# Mutating a two-helix minibinder against Citrobacter PilM

A tryptophan on a loop was the most distinctive residue of the site studied on PilM, a type IV pilus biogenesis protein from Citrobacter. The rest of the site was mostly helical, and a 65-residue minibinder lay against it. All structures were computed, and every change in binding described here was a prediction rather than a measurement.

Target sequence: MKYTPVLILFALFSYAFLFNLNDDINRTGVENITNETMAFNFLSATKAFDDYYSSHPGISGDVTEIVDYQNWLPKNKSVYMVVANGVGYVFSPATEGVYSVLLEKTGGSSFMGFSDSTWIKTPSGKIPKPSFIGSDYIVYMR

Starting binder: WRILRRQLIQRLIQISKSMNKAKETLVEMAETASGETAKTIEKILRIVSTIQEIDLKILHKLTED

Co-folded model of the target and the binder:
Amino acid sequence: MKYTPVLILFALFSYAFLFNLNDDINRTGVENITNETMAFNFLSATKAFDDYYSSHPGISGDVTEIVDYQNWLPKNKSVYMVVANGVGYVFSPATEGVYSVLLEKTGGSSFMGFSDSTWIKTPSGKIPKPSFIGSDYIVYMR
Amino acid sequence: WRILRRQLIQRLIQISKSMNKAKETLVEMAETASGETAKTIEKILRIVSTIQEIDLKILHKLTED
Repeated sequence: MKYTPVLILFALFSYAFLFNLNDDINRTGVENITNETMAFNFLSATKAFDDYYSSHPGISGDVTEIVDYQNWLPKNKSVYMVVANGVGYVFSPATEGVYSVLLEKTGGSSFMGFSDSTWIKTPSGKIPKPSFIGSDYIVYMR
Repeated sequence: WRILRRQLIQRLIQISKSMNKAKETLVEMAETASGETAKTIEKILRIVSTIQEIDLKILHKLTED
């Protein structure tokens, strides 16, 4: 069979391609589920902050350790909460992928933003980033 | 071996997706529930969140170089 070696090489190449594609799908799947979970946890933290801030409207400064998180929220997340100039901020280090999921879950809420070196970018515009918030953070503003 | 690892990764992803859906439903139920029912739902949420943390750690380990 003059074509047998060619068919074997084609089959091996096709198998290797499908094998690599499956690896990419699995890695993307892990990233997607991680992003969704981080977004969910962040939204839950914003609800805890809202409850606290509604009860303590005169509070100011870093309240990260004061706000009583829901018992079921993982404690290993770096979620920070600061009240400055009458504005409540909830922020956490994240990727744009997490921010995209946040927007999907909130229907494009203007209270959610993503920080860069200078700005917090929101669906309705950009806001000057406070000095206490770093780059690449998801930010809830109340 | 590699095939089994990939099947395990895929199943753990599905489990974590199911847990996210369950957590969304449980949060909605807790928001409308009374104090005792809400406390029970929050306990369930903590168990699910803990299991999911382990699931995600395993997934990240299995996909690491």

In the starting model, the binder's first helix ran past target F19, N26, I33 and F40, and its second returned from the tryptophan, W72, toward target T37, T34 and V30. Each mutant was built on and compared with the reference, the best design up to that point. All mutations were in the binder.

## 1. E24N/L45F

Binder E24, on the first helix, touched target F40 and formed a salt bridge with K105, although it lay near the like-charged E36. Binder L45, on the second, rested against target W72. The modeled complex suggested that E24N/L45F loosened binding, and the reference stood. The mutant could not be placed reliably. Either the missing charge or crowding by the larger ring might have been responsible.

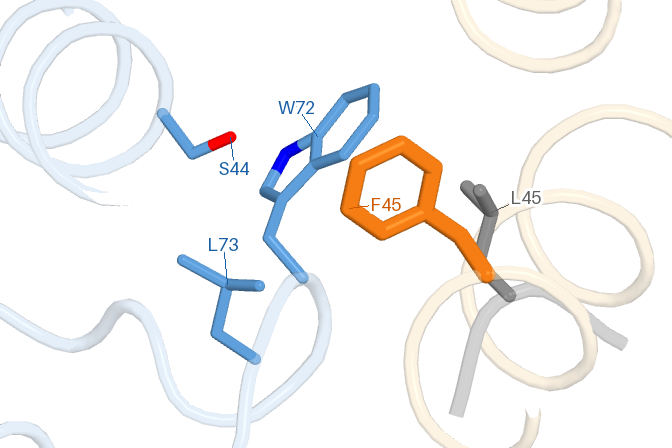
L45F beside target S44, W72 and L73, with the old side chain gray, the new one orange and target residues blue. The close-ups each come from a single predicted structure, whose polar contacts are dashed; some don't hold up in repeat predictions, and the text doesn't count them.

## 2. R2K/R6N

Near the binder's N-terminus, R2 had no consistent partner and R6 lay against target F19. With R2K/R6N, predicted binding deteriorated, and the pair was discarded. No dependable pose emerged, so the contacts offered no explanation and neither mutation could be singled out.

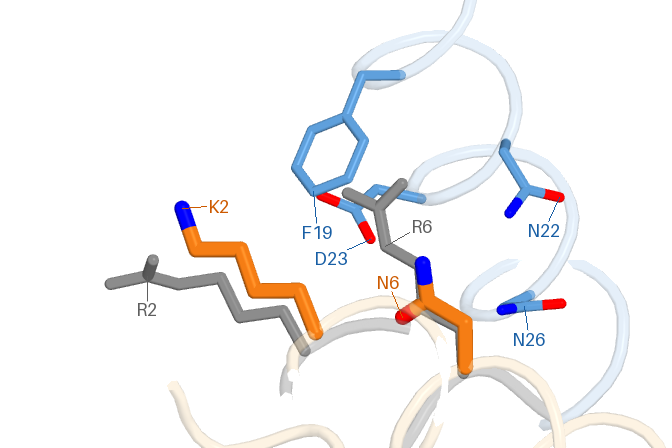
R2K/R6N, laid onto the earlier pose, near target F19, N22, D23 and N26.

## 3. R6N/Q10R/R46K

Binder R6 touched target F19, while Q10 only grazed target N26. Binder R46 lay against target N71 and W72 and hydrogen-bonded to the N71 backbone. The computed verdict on R6N/Q10R/R46K was favorable, and this mutant became the reference.

Binder N6 now hydrogen-bonded to target D23 and N26, binder R10 did so to target N22, and K46 retained only the W72 contact. A short amide and a long arginine plausibly suited this polar stretch of target helix, although the credit could not be divided. R6N had now appeared in both a losing and a winning combination.

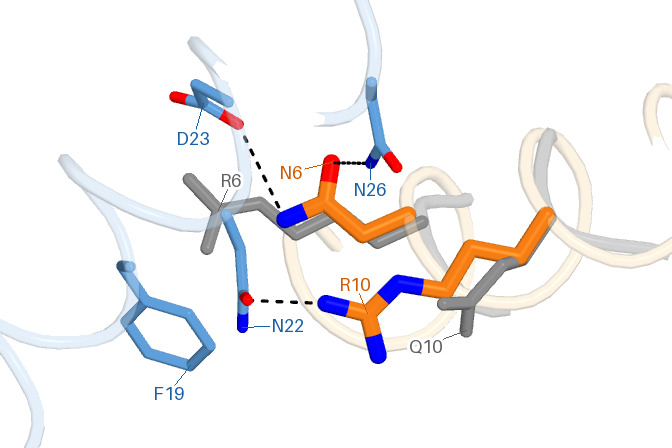
R6N/Q10R with target F19, N22, D23 and N26.

## 4. R2M

In the new reference, binder R2 formed a salt bridge with target D23. In the model, R2M left the binder much worse at binding, and it was rejected. No credible pose remained. Methionine is long but uncharged, so the lost pairing with D23 was a plausible cause. Since the lysine of mutant 2 had preserved the charge, the arginine's particular shape may also have mattered.

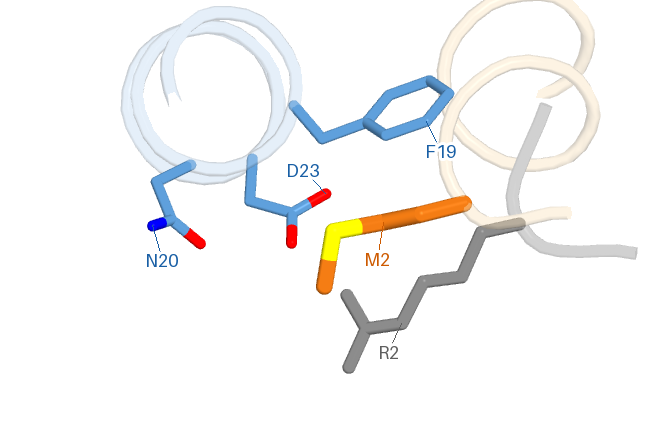
R2M, laid onto the earlier pose, near target F19, N20 and D23.

## 5. K17R/K23G/K46R

Binder lysines K17, K23 and K46 lay against target I33, F40 and W72, respectively. Under K17R/K23G/K46R, the predicted interaction was essentially undisturbed, and the reference was retained.

Both arginines kept their predecessors' partners. G23 scarcely reached target F40, but binder V27 gained contact with that ring, and binder S49 with target P74. These gains may have offset the missing side chain, and the lysine at 23 did not appear essential.

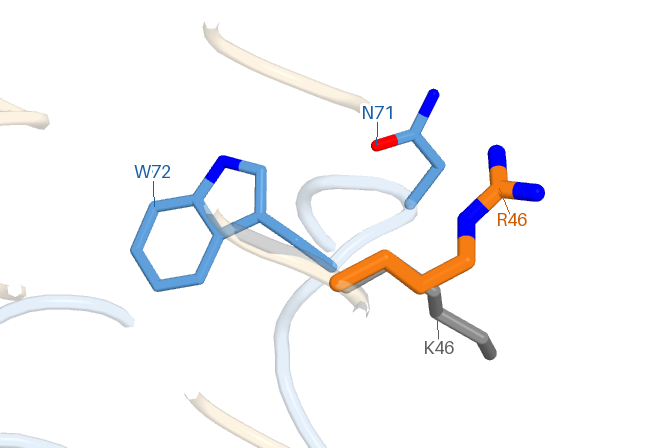
K46R beside target N71 and W72.

## 6. L45A/Q52M

On the second helix, L45 touched target W72 and Q52 hydrogen-bonded to target T37. Modeling suggested that L45A/Q52M greatly weakened binding, so neither mutation was kept. The binder's placement became uncertain. Alanine offers little surface to an indole ring and methionine cannot replace an amide's hydrogen bonding, so either loss could have contributed.

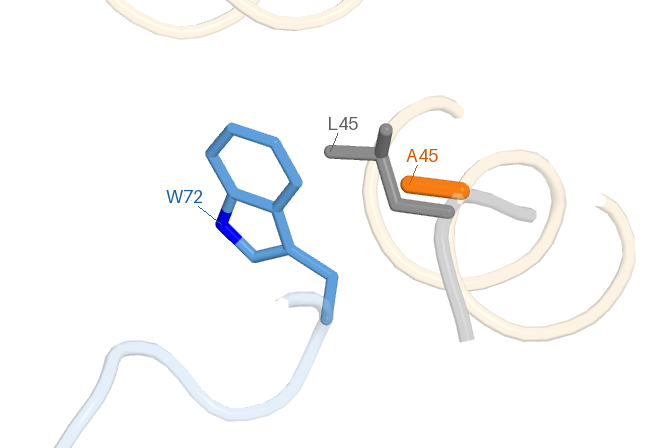
L45A beside target W72.

## 7. K23L

Binder K23, in the first helix, rested on target F40. Predicted binding improved with K23L, which was carried forward.

The leucine kept the F40 contact. Elsewhere, binder V27 gained target F40, binder S49 gained P74, and binder L56 gained I33. Glycine at 23 had accompanied the V27 and S49 contacts without a net benefit, which suggested that removing the lysine let the helices settle, while leucine also supplied nonpolar surface suited to the aromatic ring.

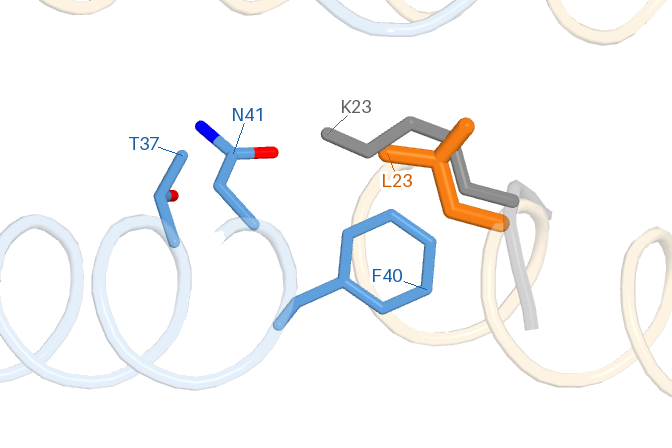
K23L among target T37, F40 and N41.

## 8. R10M

Binder R10 hydrogen-bonded to target N22. For R10M, the modeled verdict was neutral, and the arginine stayed.

The methionine merely brushed target N22 and N26. Binder R2 lost a contact with target F19, as did binder L56 with target I33. That these losses carried no clear cost suggested that the hydrogen bond from position 10 was dispensable in this background.

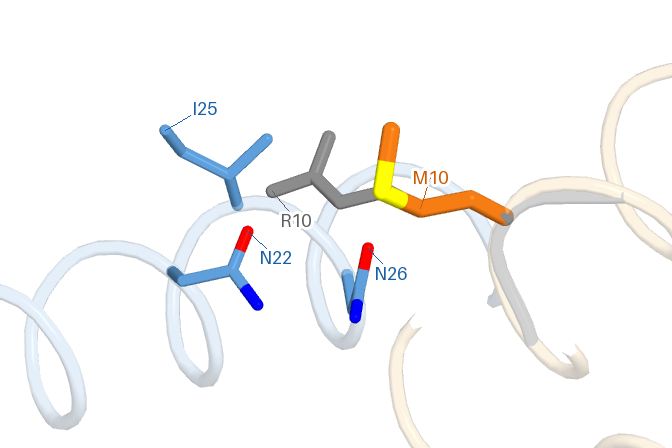
R10M near target N22, I25 and N26.

## 9. E42W

Binder E42, early in the second helix, lay against target W72. E42W appeared in the model to make the design a poorer binder, and it was dropped.

The new tryptophan touched target Q70 as well as W72. However, binder S49 shifted from target P74 to W72, and binder D65 lost a salt bridge with target R27. The bulky ring may have nudged the whole helix, gaining contact locally at the expense of the far end.

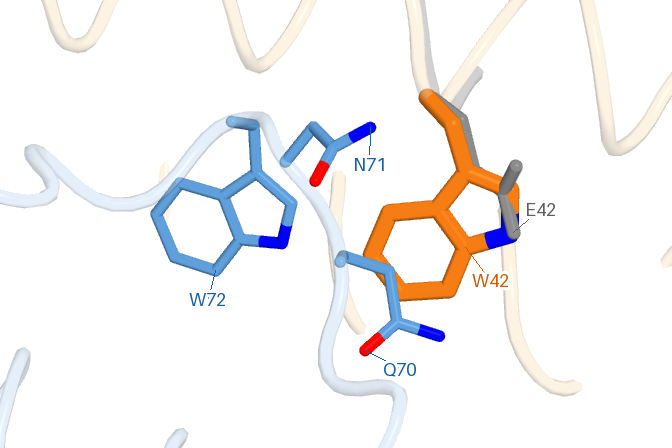
E42W against target Q70, N71 and W72.

## 10. S16A/S49H

Binder S16, on the first helix, touched target I33, and S49, on the second, touched target P74. With S16A/S49H, the computed interaction was reinforced, and the mutant replaced the reference.

A16 stayed against I33. H49 hydrogen-bonded to target N41 and lay against W72, L73 and P74, bridging the target's helix and loop. An imidazole offers both a flat face and polar nitrogens, which probably suited this mixed surface. Alanine favors helices and may also have helped; neither mutation was tested alone.

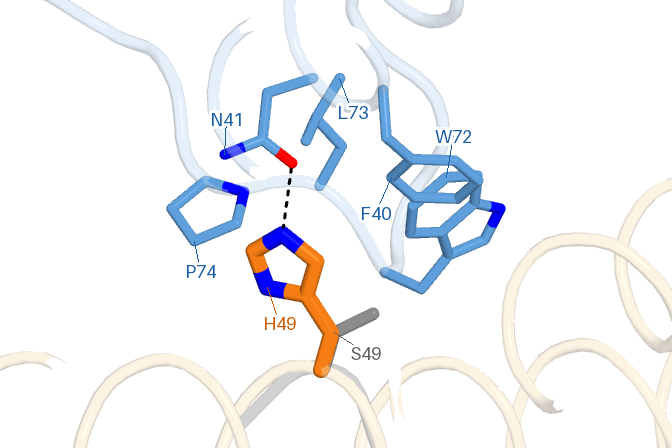
S49H among target F40, N41, W72, L73 and P74.

## 11. E31L/L59F/T63V

Binder E31 was now only marginally in contact with target K47. Near the binder's C-terminus, L59 touched target V30, and the backbone of T63 hydrogen-bonded to target R27. The modeling indicated that E31L/L59F/T63V loosened binding severely, and all three were discarded.

No trustworthy pose was found. Valine retains the backbone groups of threonine, so crowding at 59 or the lost charge at 31 seemed likelier causes, though none was isolated.

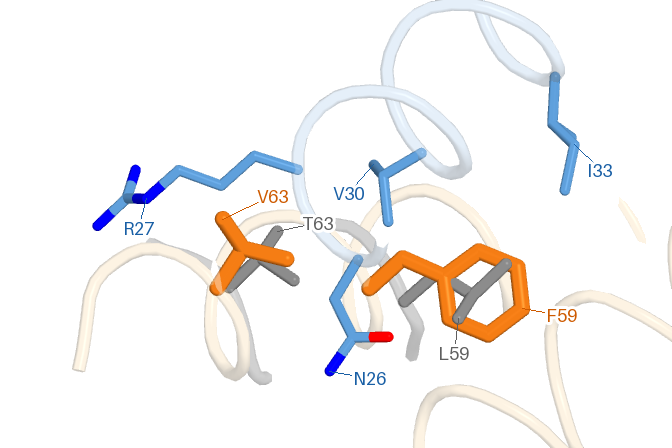
L59F/T63V near target N26, R27, V30 and I33.

## 12. L59D

Binder L59 made a nonpolar contact with target V30. Predicted binding deteriorated sharply with L59D, and the leucine was retained. The mutant had no well-defined placement. Aspartate would bring a charge against a valine that could not compensate it, and it is also a poorer helix former. Together with the preceding mutant, this suggested a preference for a medium-sized aliphatic side chain.

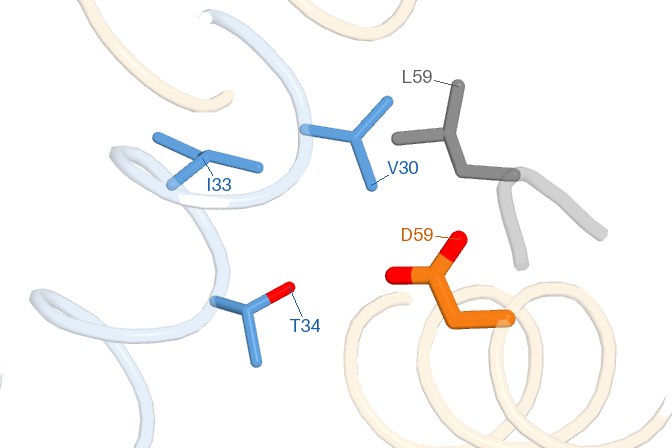
L59D, laid onto the earlier pose, near target V30, I33 and T34.

## 13. N6D/L23F/E24V

Binder N6 hydrogen-bonded to target D23. Binder L23 and E24 both touched target F40, and E24 also paired with K105. The computed verdict on N6D/L23F/E24V was unfavorable, leaving the reference in place.

The pose shifted. D6 now touched target I25, F23 moved to target N41 and S44, and V24 kept F40 without the salt bridge. Binder N20 gained contacts with target E36, T37 and F40, but binder I13, V27 and K46 lost target V30, F40 and W72, respectively. Repulsion between D6 and target D23, the bulk of F23 or the lost charge pair could each have displaced the binder.

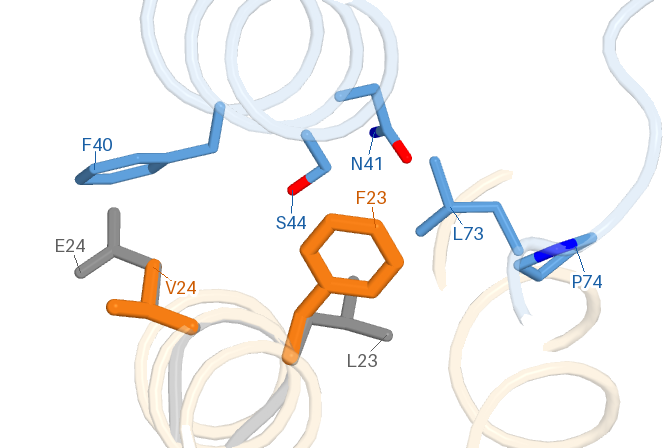
L23F/E24V, with the old binder laid onto the new pose, near target F40, N41, S44, L73 and P74.

## 14. K17E

Binder K17 lay against target I33. In the model, K17E left the binder no better or worse at binding, and it was not adopted. Glutamate maintained the contact, as arginine had in mutant 5. The isoleucine probably met only the aliphatic stem of these side chains, making the terminal charge unimportant.

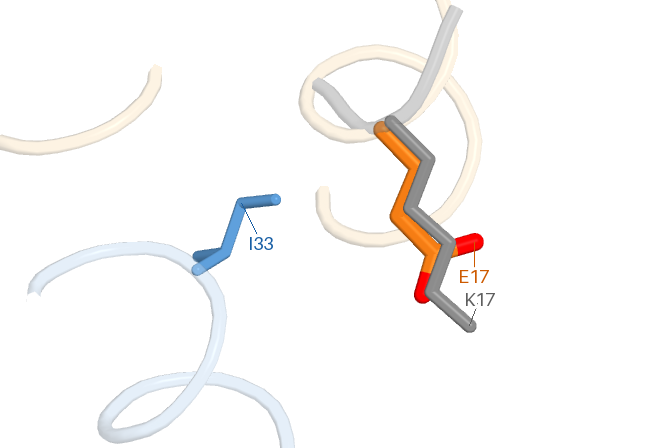
K17E beside target I33.

## 15. V27Y

Binder V27 touched both target F40 and W72. V27Y heavily undermined the predicted interaction and was rejected. The model no longer settled on a convincing pose. The space beside these rings apparently accommodated a compact valine, whereas tyrosine may have forced the surfaces apart.

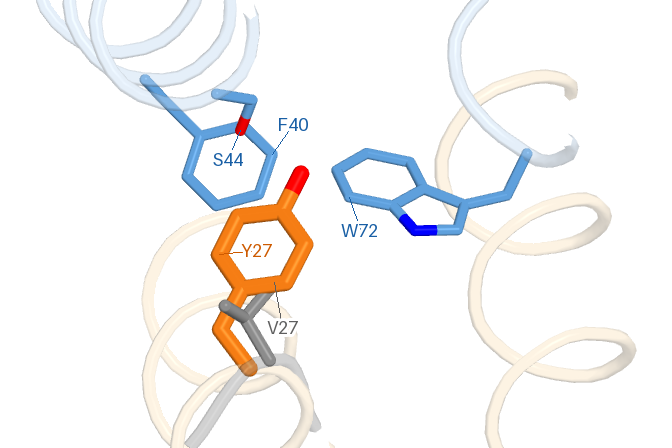
V27Y, laid onto the earlier pose, near target F40, S44 and W72.

## 16. A16P/E42T

Binder A16 rested on target I33, and binder E42 on target W72. The calculation suggested that A16P/E42T loosened binding drastically, so the reference stood. No reliable complex was obtained. Proline in mid-helix breaks backbone hydrogen bonding and was the obvious suspect, but the shorter threonine might also have lost its reach to W72.

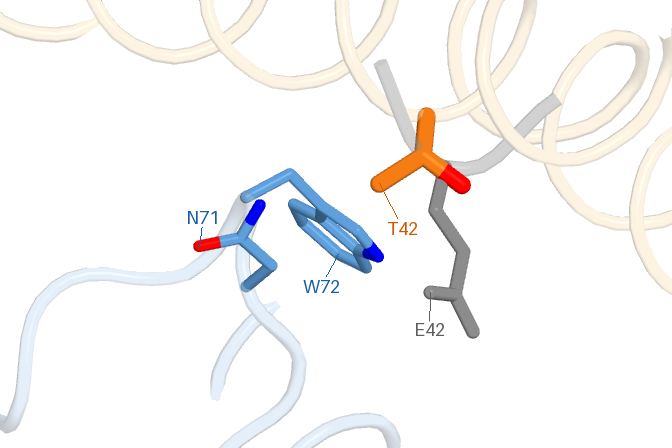
E42T near target N71 and W72.

## 17. A16Q

Here only the methyl group of binder A16, against target I33, was replaced. Predicted binding fell steeply with A16Q, which was discarded. The binder's position could not be established. Glutamine is well tolerated in helices, so lack of room was the likelier cause, consistent with serine and alanine both having fitted here.

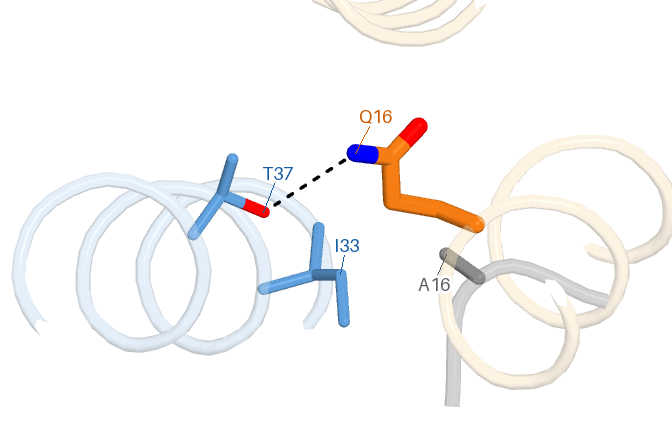
A16Q near target I33 and T37.

## 18. N6S/E42R

Binder N6 hydrogen-bonded to target D23, and binder E42 lay against target W72. For N6S/E42R, the modeled verdict was strongly unfavorable, and neither mutation was carried forward.

S6 hydrogen-bonded to target N26 instead, and R42 still touched W72. Binder A30 gained contact with W72, but binder K46 and H49 lost it, and binder V27 lost target F40. Disturbed packing around the aromatic residues probably contributed. Every replacement of E42 had fared worse, although only tryptophan was tested alone.

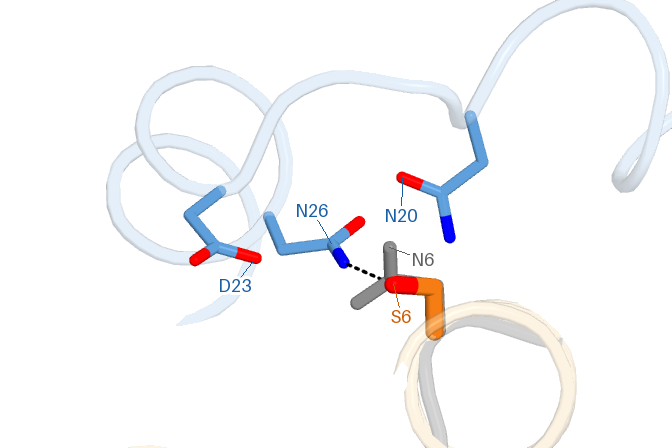
N6S, with the old binder laid onto the new pose, near target N20, D23 and N26.

## 19. N20L/K39E

Binder N20 hydrogen-bonded to target T37, whereas K39, on the second helix, had no persistent partner. In the model, N20L/K39E left the binder better at binding, and the mutant became the reference.

L20 gave up the hydrogen bond and nestled against target I33, E36 and F40, while E39 remained without steady contact. Leucine plausibly joined the nonpolar patches at I33 and F40, although an indirect effect of the charge reversal could not be excluded.

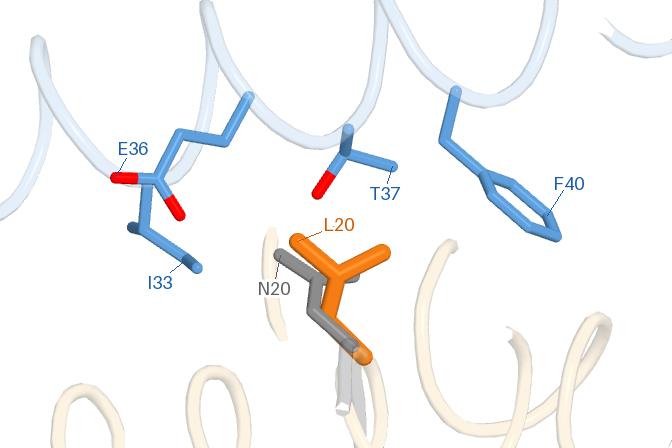
N20L among target I33, E36, T37 and F40.

## What the predictions favored

Mutant 19 was the best design overall, carrying R6N/Q10R/S16A/N20L/K23L/K39E/R46K/S49H. Its interface was modeled with confidence, and its predicted binding was far better than that of the starting binder.

Final binder: WRILRNQLIRRLIQIAKSMLKALETLVEMAETASGETAETIEKILKIVHTIQEIDLKILHKLTED

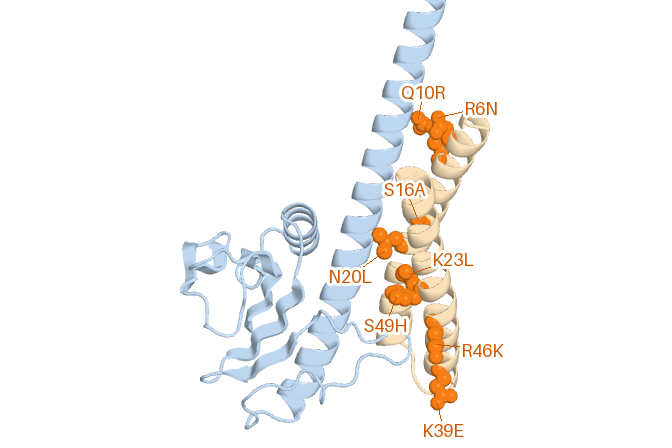
The final complex, with the target pale blue, the binder pale orange and the side chains that differ from the start as orange spheres.

The predictions favored a closely fitted aliphatic surface along target V30, I33 and F40: a small residue at binder position 16, leucines at 20, 23 and 59, and valine at 27, supported by the unmutated I13 and L56. Target W72 was best served by binder V27, E42, L45 and K46, with a histidine at 49 also reaching target N41.

Polar partners completed the preferred interface. Binder N6 met target D23, Q52 met T37 and H60 met T34, while binder E24 and E31 paired with target K105 and K47. Arginine was favored at binder position 2, although it had no steady contact in the final model. Positions 10 and 17 were tolerant.

The predictions argued against added bulk at binder positions 16, 27 and 42, an acidic residue at 59 and, less directly, proline within a helix. Every mutant that introduced phenylalanine, tyrosine or tryptophan was predicted to bind worse, so the aromatic residues of this target appeared to be best met by side chains of modest size.